Nanobody substitutions against a Derxia polyhydroxyalkanoic acid system family protein

Target, a polyhydroxyalkanoic acid system family protein from Derxia: MASISITRNHQLGLEGARRVSQKVVDKLAEKFGLSSGGWQGNSLAFYRPGVDGKVQISDSRVEVTIELGFMFAGFAGAIEQQLAASIDKAIAAG

Starting nanobody, numbered sequentially along its chain: EVQLQASGGGLVQAGGSLRLSCAASGSILGFLAEAWYRQSPGKERELVAKSDLVETEYADSVKGRFTISNDAAKNTVDLQMNSLKPEDTAVYYCNAVLLTLRGRRRSVEDVWGQGTQVTVSS

Computed backbone of the complex, before any changes:
């Protein structure tokens, strides 16, 4: 059991944050075989057995939280490192 | 032990398309990164495409023609090659950085597939 929590400020506005977050989640889902529940308000859930994640957005923040089950827990550091870089790059690109 | 098996190569006429596939065997949990390289006779191996969580990058010579992608259900990395040219003739190699689980042993493994020949005729 391990957790990843990444919070970033941005100046993209809500729709920009939504676009960026969708892009990040799509790539993560491709690489780890995740499903997504679609946007419910400003929240986007993604999951598979052993992974429960969500993105929360506002006009100035993006917050990503992931709970990892036992099979993934040993990889939390590697995943967090790449995910944080992915979010940073996506925000910078706008 | 995880292995990568590349397939999809062959002979094709200029302007044609091929899809290369690189299948990971064994119990994998996901891909941190994947890449395709190629090597023509008498030349150094060169990067064709790579993808990780941060970016997807292509060699200038293939931009707009090649697309790297994953199929998580099949544990494959694919390279779609369109508008092929004689200059694309090479042996193509896949590479992946994999998260693996075998019993209780968790590992990050950097693995290479064997080459697959692509020959593009005029």

All structures and binding outcomes here are computed predictions, not measurements.

1. The first variant is p.Gly30Glu/p.Leu32Ser/p.Ser51Ala/p.Leu53Asp. In CDR1, Gly30 and Leu32 only graze the target. In CDR2, Ser51 hydrogen-bonds to target Lys31, and Leu53 nestles among target Lys27, Leu28, Lys31 and Gln82. By the model, this variant is much less likely to bind than the starting design, which remains the reference. No reliable complex emerges. Burying aspartate in place of Leu53 is probably costly, though any of the four could contribute.

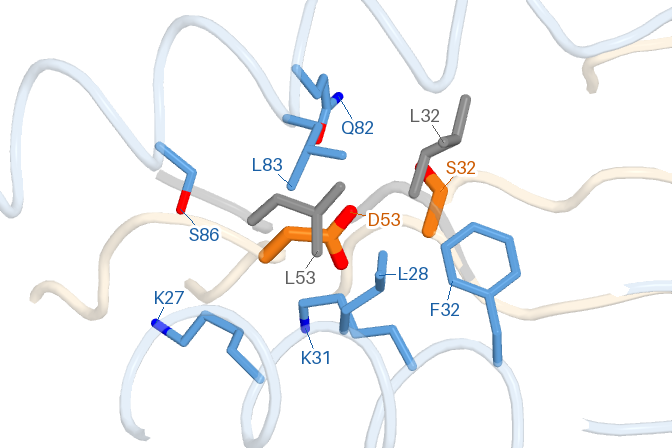
The p.Leu53Asp/p.Leu32Ser changes overlaid on the reference pose near target Leu28, Lys31 and Phe32, with old side chains gray, new ones orange and target residues blue. These views use one predicted model apiece and draw its polar contacts as dashes; the text follows the consensus of the predictions, so the two can differ.

2. p.Glu55Asp shortens a CDR2 residue that forms a salt bridge with target Lys89. The modelled likelihood of binding hardly moves, and the reference keeps Glu55. Aspartate still makes the bridge, so either acid seems adequate here.

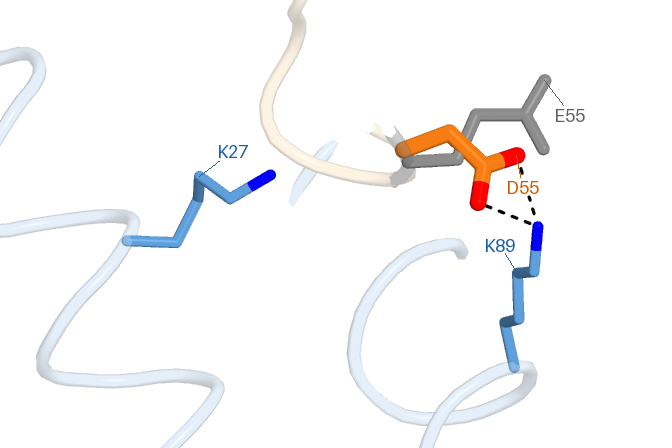
The p.Glu55Asp site with target Lys27 and Lys89.

3. In p.Gly30Leu/p.Leu32Asn/p.Thr56Val/p.Ser107Leu, the old Thr56 hydrogen-bonds to target Lys27, while the other three make only glancing contacts. The model finds the variant far less likely to bind and cannot place it with confidence. Valine lacks threonine's hydroxyl, and leucine may crowd the glycine site, but these effects cannot be separated.

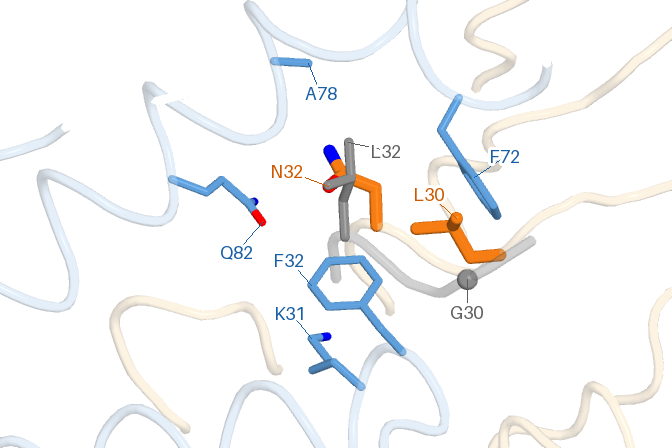
The p.Gly30Leu/p.Leu32Asn sites with target Lys31, Phe32 and Phe72.

4. Next, p.Leu32Asn appears alone, replacing a leucine that brushes target Phe32, Ala78 and Gln82. Binding is less likely, by the model. Asn32 skims target Lys31 and Gln82, and the backbone hydrogen bonds from binder Leu29 to target Arg48 and binder Leu53 to target Gln82 disappear. A polar amide probably suits this greasy patch poorly.

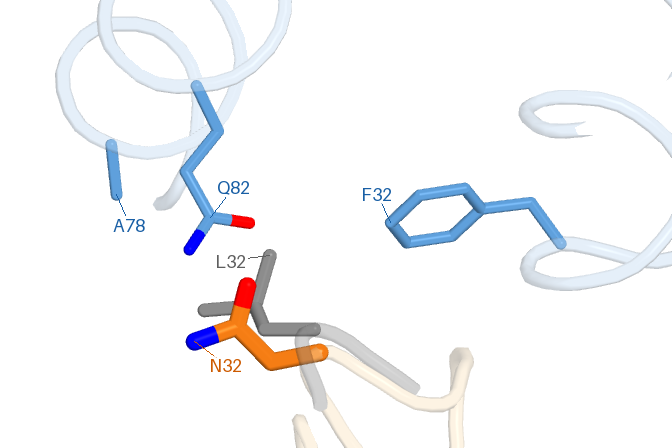
The p.Leu32Asn site with target Phe32, Ala78 and Gln82.

5. p.Leu32Phe/p.Glu34Asp/p.Asp52Thr changes that same leucine, the glutamate paired with target Lys31, and an aspartate lying loosely near target Lys27, Lys31 and Gln82. The model rates it more likely to bind, and it becomes the reference. Binder Phe32 rests against target Phe32, Ala78 and Ile79, Asp34 keeps the salt bridge, and Thr52 stays marginal. Binder Ser51 also gains a hydrogen bond to target Lys27. Fuller hydrophobic packing is a plausible explanation, although the ring is not tested alone.

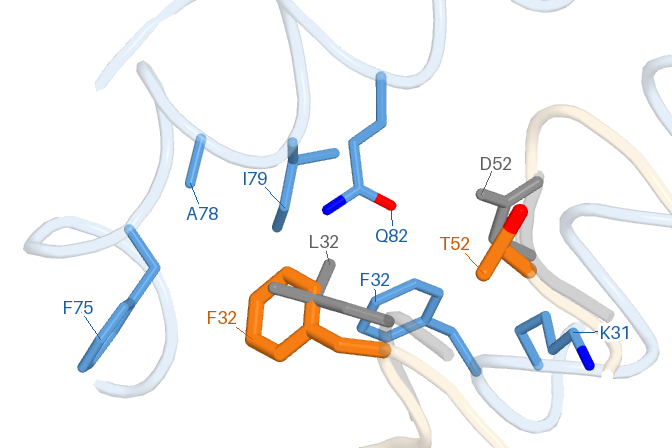
The p.Leu32Phe/p.Asp52Thr sites with target Lys31, Phe32, Ala78 and Ile79.

6. With p.Thr52Phe/p.Val54Ser/p.Arg106Pro, the outgoing residues are the marginal Thr52, a valine touching target Ala85, and a CDR3 arginine that bonds to the target's Phe70 backbone and leans on its Met71 and Phe75. Predicted binding becomes much less likely, with no dependable pose. Added bulk, lost nonpolar contact and a constrained loop are all possible causes.

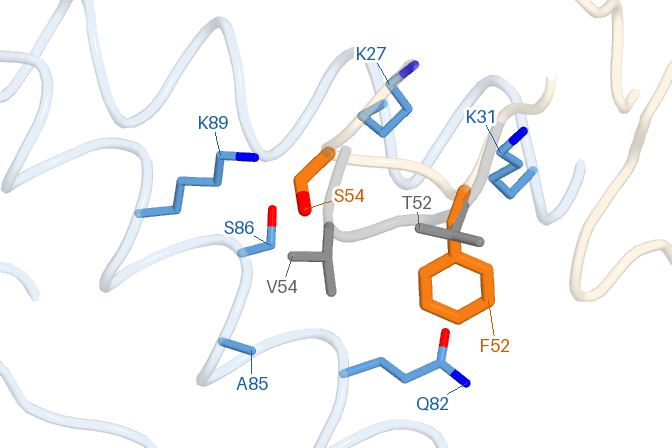
The p.Thr52Phe/p.Val54Ser changes overlaid on the reference pose near target Lys27, Ala85 and Lys89.

7. p.Phe32Leu/p.Arg102Ser/p.Arg105Pro removes the ring lying against target Phe32, Ala78 and Ile79, plus two CDR3 arginines with no lasting contacts. The variant is about as likely to bind as the reference, by the model, and is not kept. Leu32 meets target Gln82, while binder Leu99 regains contact with target Phe32. Neighboring residues may compensate, so the ring does not look essential.

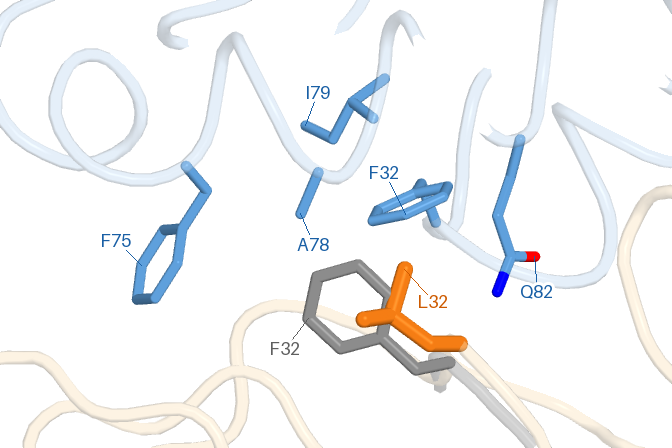
The p.Phe32Leu site with target Phe32, Ala78, Ile79 and Gln82.

8. The single substitution p.Glu55Leu replaces the acid paired with target Lys89. By the model, the nanobody is now far less likely to bind. Leu55 finds no stable partner, the pose moves, and binder Ser51 loses its hydrogen bond to target Lys27. Since aspartate is tolerated here, the negative charge probably helps hold CDR2 in place.

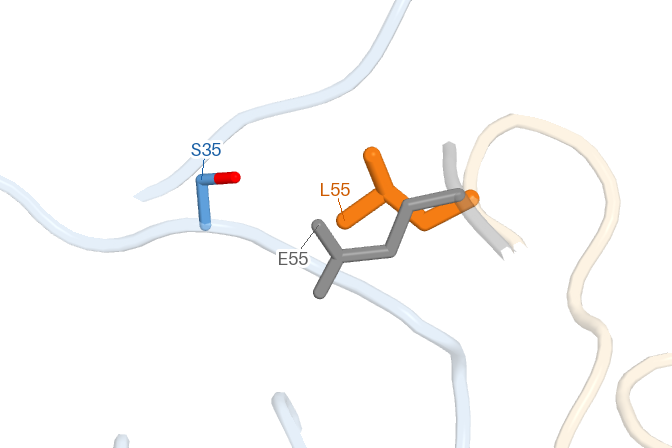
The p.Glu55Leu site near target Ser35, with the old binder overlaid on the new pose.

9. In p.Leu29Gln/p.Gly30Arg/p.Leu53Val, the old Leu29 touches target Met71 and Phe72 and bonds through its backbone to target Arg48. Gly30 skims target Lys31 and Phe32, and Leu53 sits against the helix carrying target Leu28. The model considers binding much less likely and settles on no convincing arrangement. Weakening two hydrophobic contacts while adding a positive charge near target Lys31 could explain this.

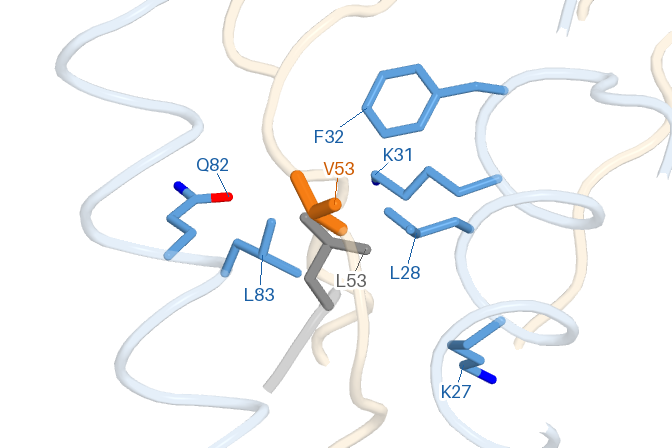
The p.Leu53Val site with target Lys27, Leu28, Lys31 and Phe32.

10. p.Asp34Glu/p.Glu55Asp/p.Arg106Val/p.Val108Pro alters the acids paired with target Lys31 and Lys89, along with two CDR3 residues touching target Phe75. This combination is far less likely to bind in the prediction. Glu34 keeps its bridge, but Asp55 loses its own, and neither Val106 nor Pro108 holds the target. As Asp55 alone was neutral in variant 2, the CDR3 changes are the stronger suspects.

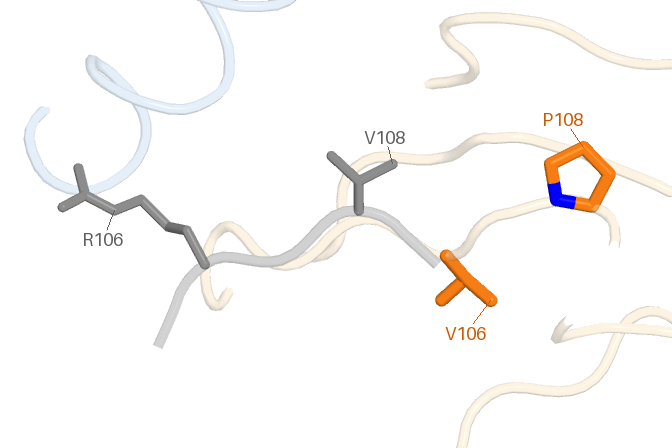
The p.Arg106Val/p.Val108Pro sites, with the old binder overlaid on the new pose and no target residue close enough to draw.

11. p.Leu53Pro replaces the leucine that contacts target Lys27, Leu28, Lys31 and Gln82 and makes a backbone hydrogen bond to target Ser86. The modelled chance of binding falls sharply, and no trustworthy complex forms. This substitution alone shows how sensitive the position is. Proline has less reach and restricts the backbone, and either could dislodge CDR2.

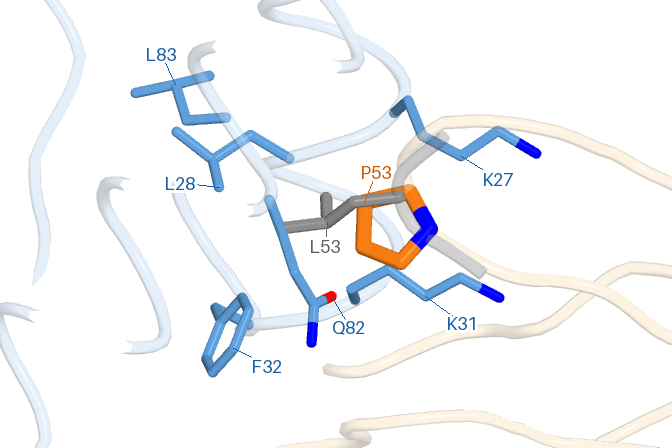
The p.Leu53Pro change overlaid on the reference pose near target Lys27, Leu28, Lys31 and Gln82.

12. p.Gly30Ile/p.Ser51Asn/p.Glu55Thr/p.Arg106Gln changes the lightly engaged glycine, the serine bonded to target Lys27 and Lys31, the acid facing target Lys89, and the arginine beside target Met71 and Phe75. The result is much less likely to bind, by the model, and its placement is uncertain. Losing the charge at 55 may be enough, given variant 8.

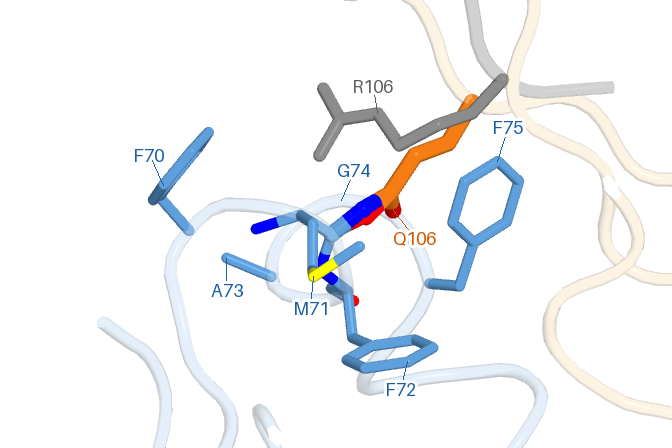
The p.Arg106Gln site with target Phe70, Met71 and Phe75.

13. In p.Asp34Glu/p.Leu53Gly/p.Glu55Ala, the old residues pair with target Lys31, cover target Leu28 and pair with target Lys89, respectively. Again the model makes binding far less likely and offers no reliable pose. The starting design accommodates Glu34, so stripping the two CDR2 side chains is the likelier cause.

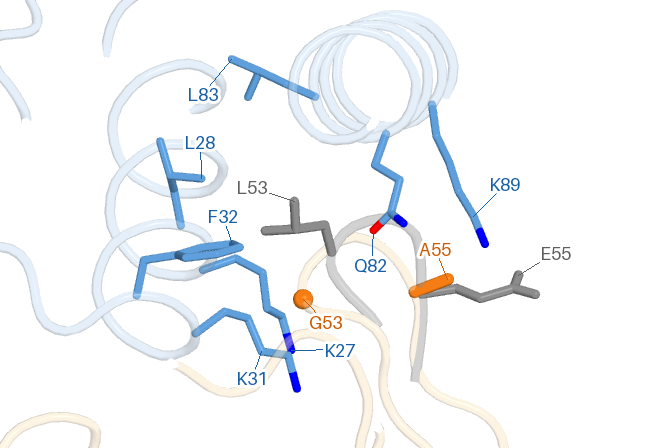
The p.Leu53Gly/p.Glu55Ala changes overlaid on the reference pose near target Leu28, Lys31 and Lys89.

14. p.Arg106Ser replaces the arginine that bonds to the target's Phe70 backbone and lies along its Met71 and Phe75. This variant is more likely to bind, by the model, and takes over as the reference. Ser106 hydrogen-bonds to the target's Met71 backbone and still touches target Phe75. A small polar residue may fit this edge without the cost of ordering a long, charged side chain.

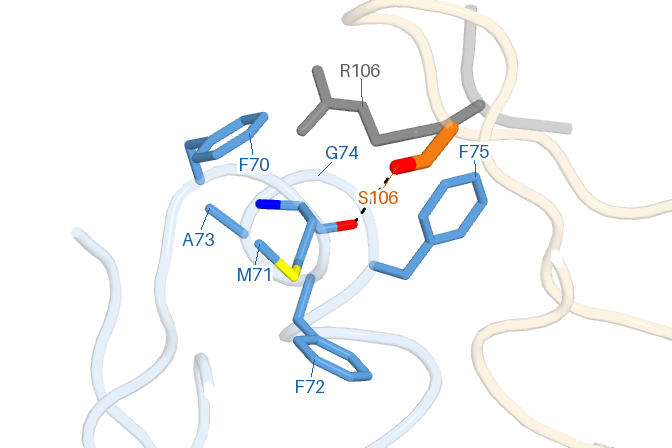
The p.Arg106Ser site with target Phe70, Met71 and Phe75.

15. p.Leu29Tyr/p.Thr52Leu/p.Thr56Leu/p.Val108Leu enlarges the leucine on target Met71 and Phe72, two threonines grazing target Lys27, and the valine on target Phe75. The prediction is that binding is much less likely. Tyr29 and Leu108 keep the old contacts, and Leu52 reaches target Gln82. However, binder Leu53 loses target Lys27, Lys31 and its bond to Ser86, suggesting that the extra bulk displaces CDR2.

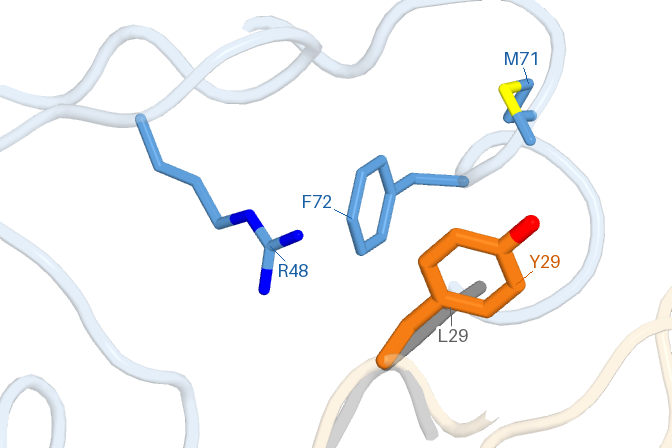
The p.Leu29Tyr site with target Arg48, Met71 and Phe72.

16. p.Thr100Pro/p.Arg104Glu/p.Glu109Ala involves three CDR3 residues, of which only Arg104 even brushes the target, at Phe70. The model sees essentially no change in the likelihood of binding, so the reference stands. Pro100 skims target Phe75, the other two make no lasting contact, and gains and losses elsewhere appear to cancel.

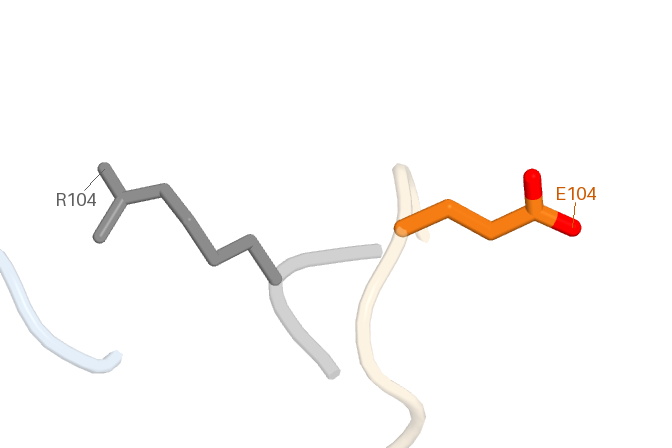
The p.Arg104Glu site, with the old binder overlaid on the new pose and no target residue close enough to draw.

17. p.Ser106Val/p.Ser107Lys/p.Val108Pro changes three residues around target Phe75, including the serine bonded to the target's Met71 backbone. By the model, this nanobody is less likely to bind. Val106 contacts target Met71 and Phe72, Pro108 retains target Phe75, and Lys107 finds no partner. Binder Leu29 meanwhile loses Met71 and Phe72, so the CDR3 contacts may come at CDR1's expense.

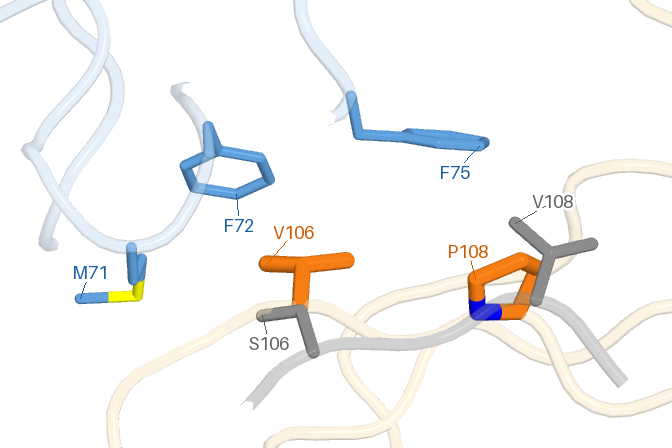
The p.Ser106Val/p.Val108Pro sites with target Met71, Phe72 and Phe75.

18. p.Thr52Asp/p.Thr100Pro/p.Arg102Gly/p.Glu109Ala replaces a threonine grazing target Lys27 and Lys31 and three CDR3 residues without stable contacts. Binding is more likely according to the model, and all four enter the reference. Asp52 forms a salt bridge with target Lys89 and a backbone hydrogen bond to target Lys27, while CDR3's new residues add almost no contact. Variant 16 shares Pro100 and Ala109 without a gain, which points toward Asp52, though Gly102 may contribute. The starting design's Asp52 lacked this bridge, so context apparently matters.

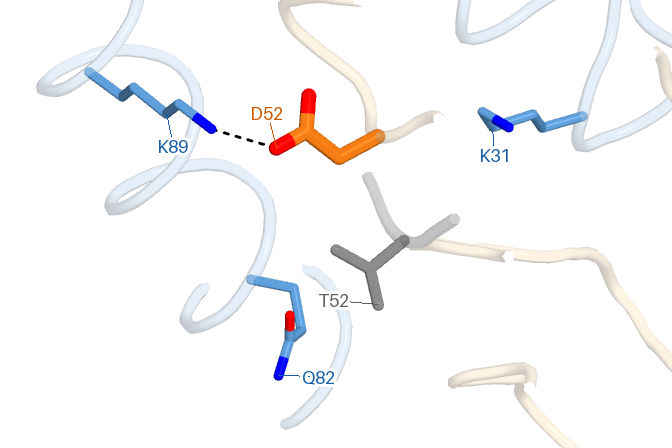
The p.Thr52Asp site with target Lys31, Gln82 and Lys89.

19. In p.Phe32Leu/p.Leu53Lys/p.Leu99Phe, the old binder Phe32 and Leu99 both contact target Phe32 and Ile79, and Leu53 touches target Lys27, Leu28 and Ser86. The model judges the variant far less likely to bind and gives no credible pose. Leu32 was tolerated in variant 7, so a lysine among the target's own lysines, or crowding by Phe99, is the more probable cause.

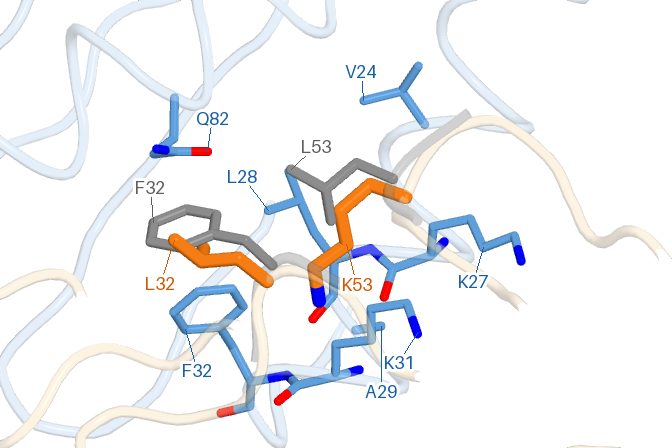
The p.Leu53Lys/p.Phe32Leu changes overlaid on the reference pose near target Lys27, Leu28, Lys31 and Phe32.

The best design overall is variant 18, which has a confidently predicted interface and is much more likely to bind than the start, by the model. Its net changes are p.Leu32Phe/p.Glu34Asp/p.Thr100Pro/p.Arg102Gly/p.Arg106Ser/p.Glu109Ala.

Final sequence: EVQLQASGGGLVQAGGSLRLSCAASGSILGFFADAWYRQSPGKERELVAKSDLVETEYADSVKGRFTISNDAAKNTVDLQMNSLKPEDTAVYYCNAVLLPLGGRRSSVADVWGQGTQVTVSS

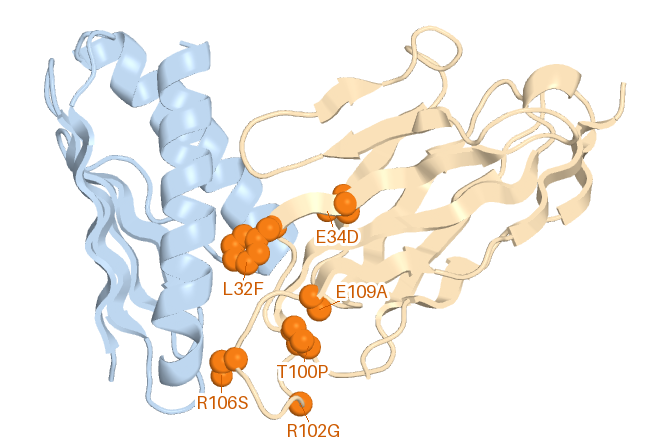
The whole final complex, with the target pale blue, the binder pale orange and side chains that differ from the start as orange spheres.

The predictions favor a binder that covers the target's hydrophobic surface and surrounds its lysines with acids and hydrogen-bonding groups. Binder Leu53 belongs against target Leu28, and every variant replacing it fares far worse. Binder Leu29, Leu99, Leu101 and a leucine or phenylalanine at 32 together cover target Phe32, Phe72, Phe75 and Ile79. For target Lys89, the model favors an acid at binder position 55, probably helped by Asp52. Target Lys27 and Lys31 are met by binder Asp34, Ser51, Thr56 and framework Asn70. Beside target Phe75, serine is preferred to arginine at binder position 106.

The changes to avoid, by these predictions, are proline at binder position 53, loss of the acid at 55 and a polar residue such as asparagine at 32. Replacing Gly30, adding bulk at 52 and putting proline at 108 also look unfavorable, though each is seen only alongside other substitutions. Binder positions 100, 102, 104, 105 and 109 hardly engage the target and appear to leave the most freedom.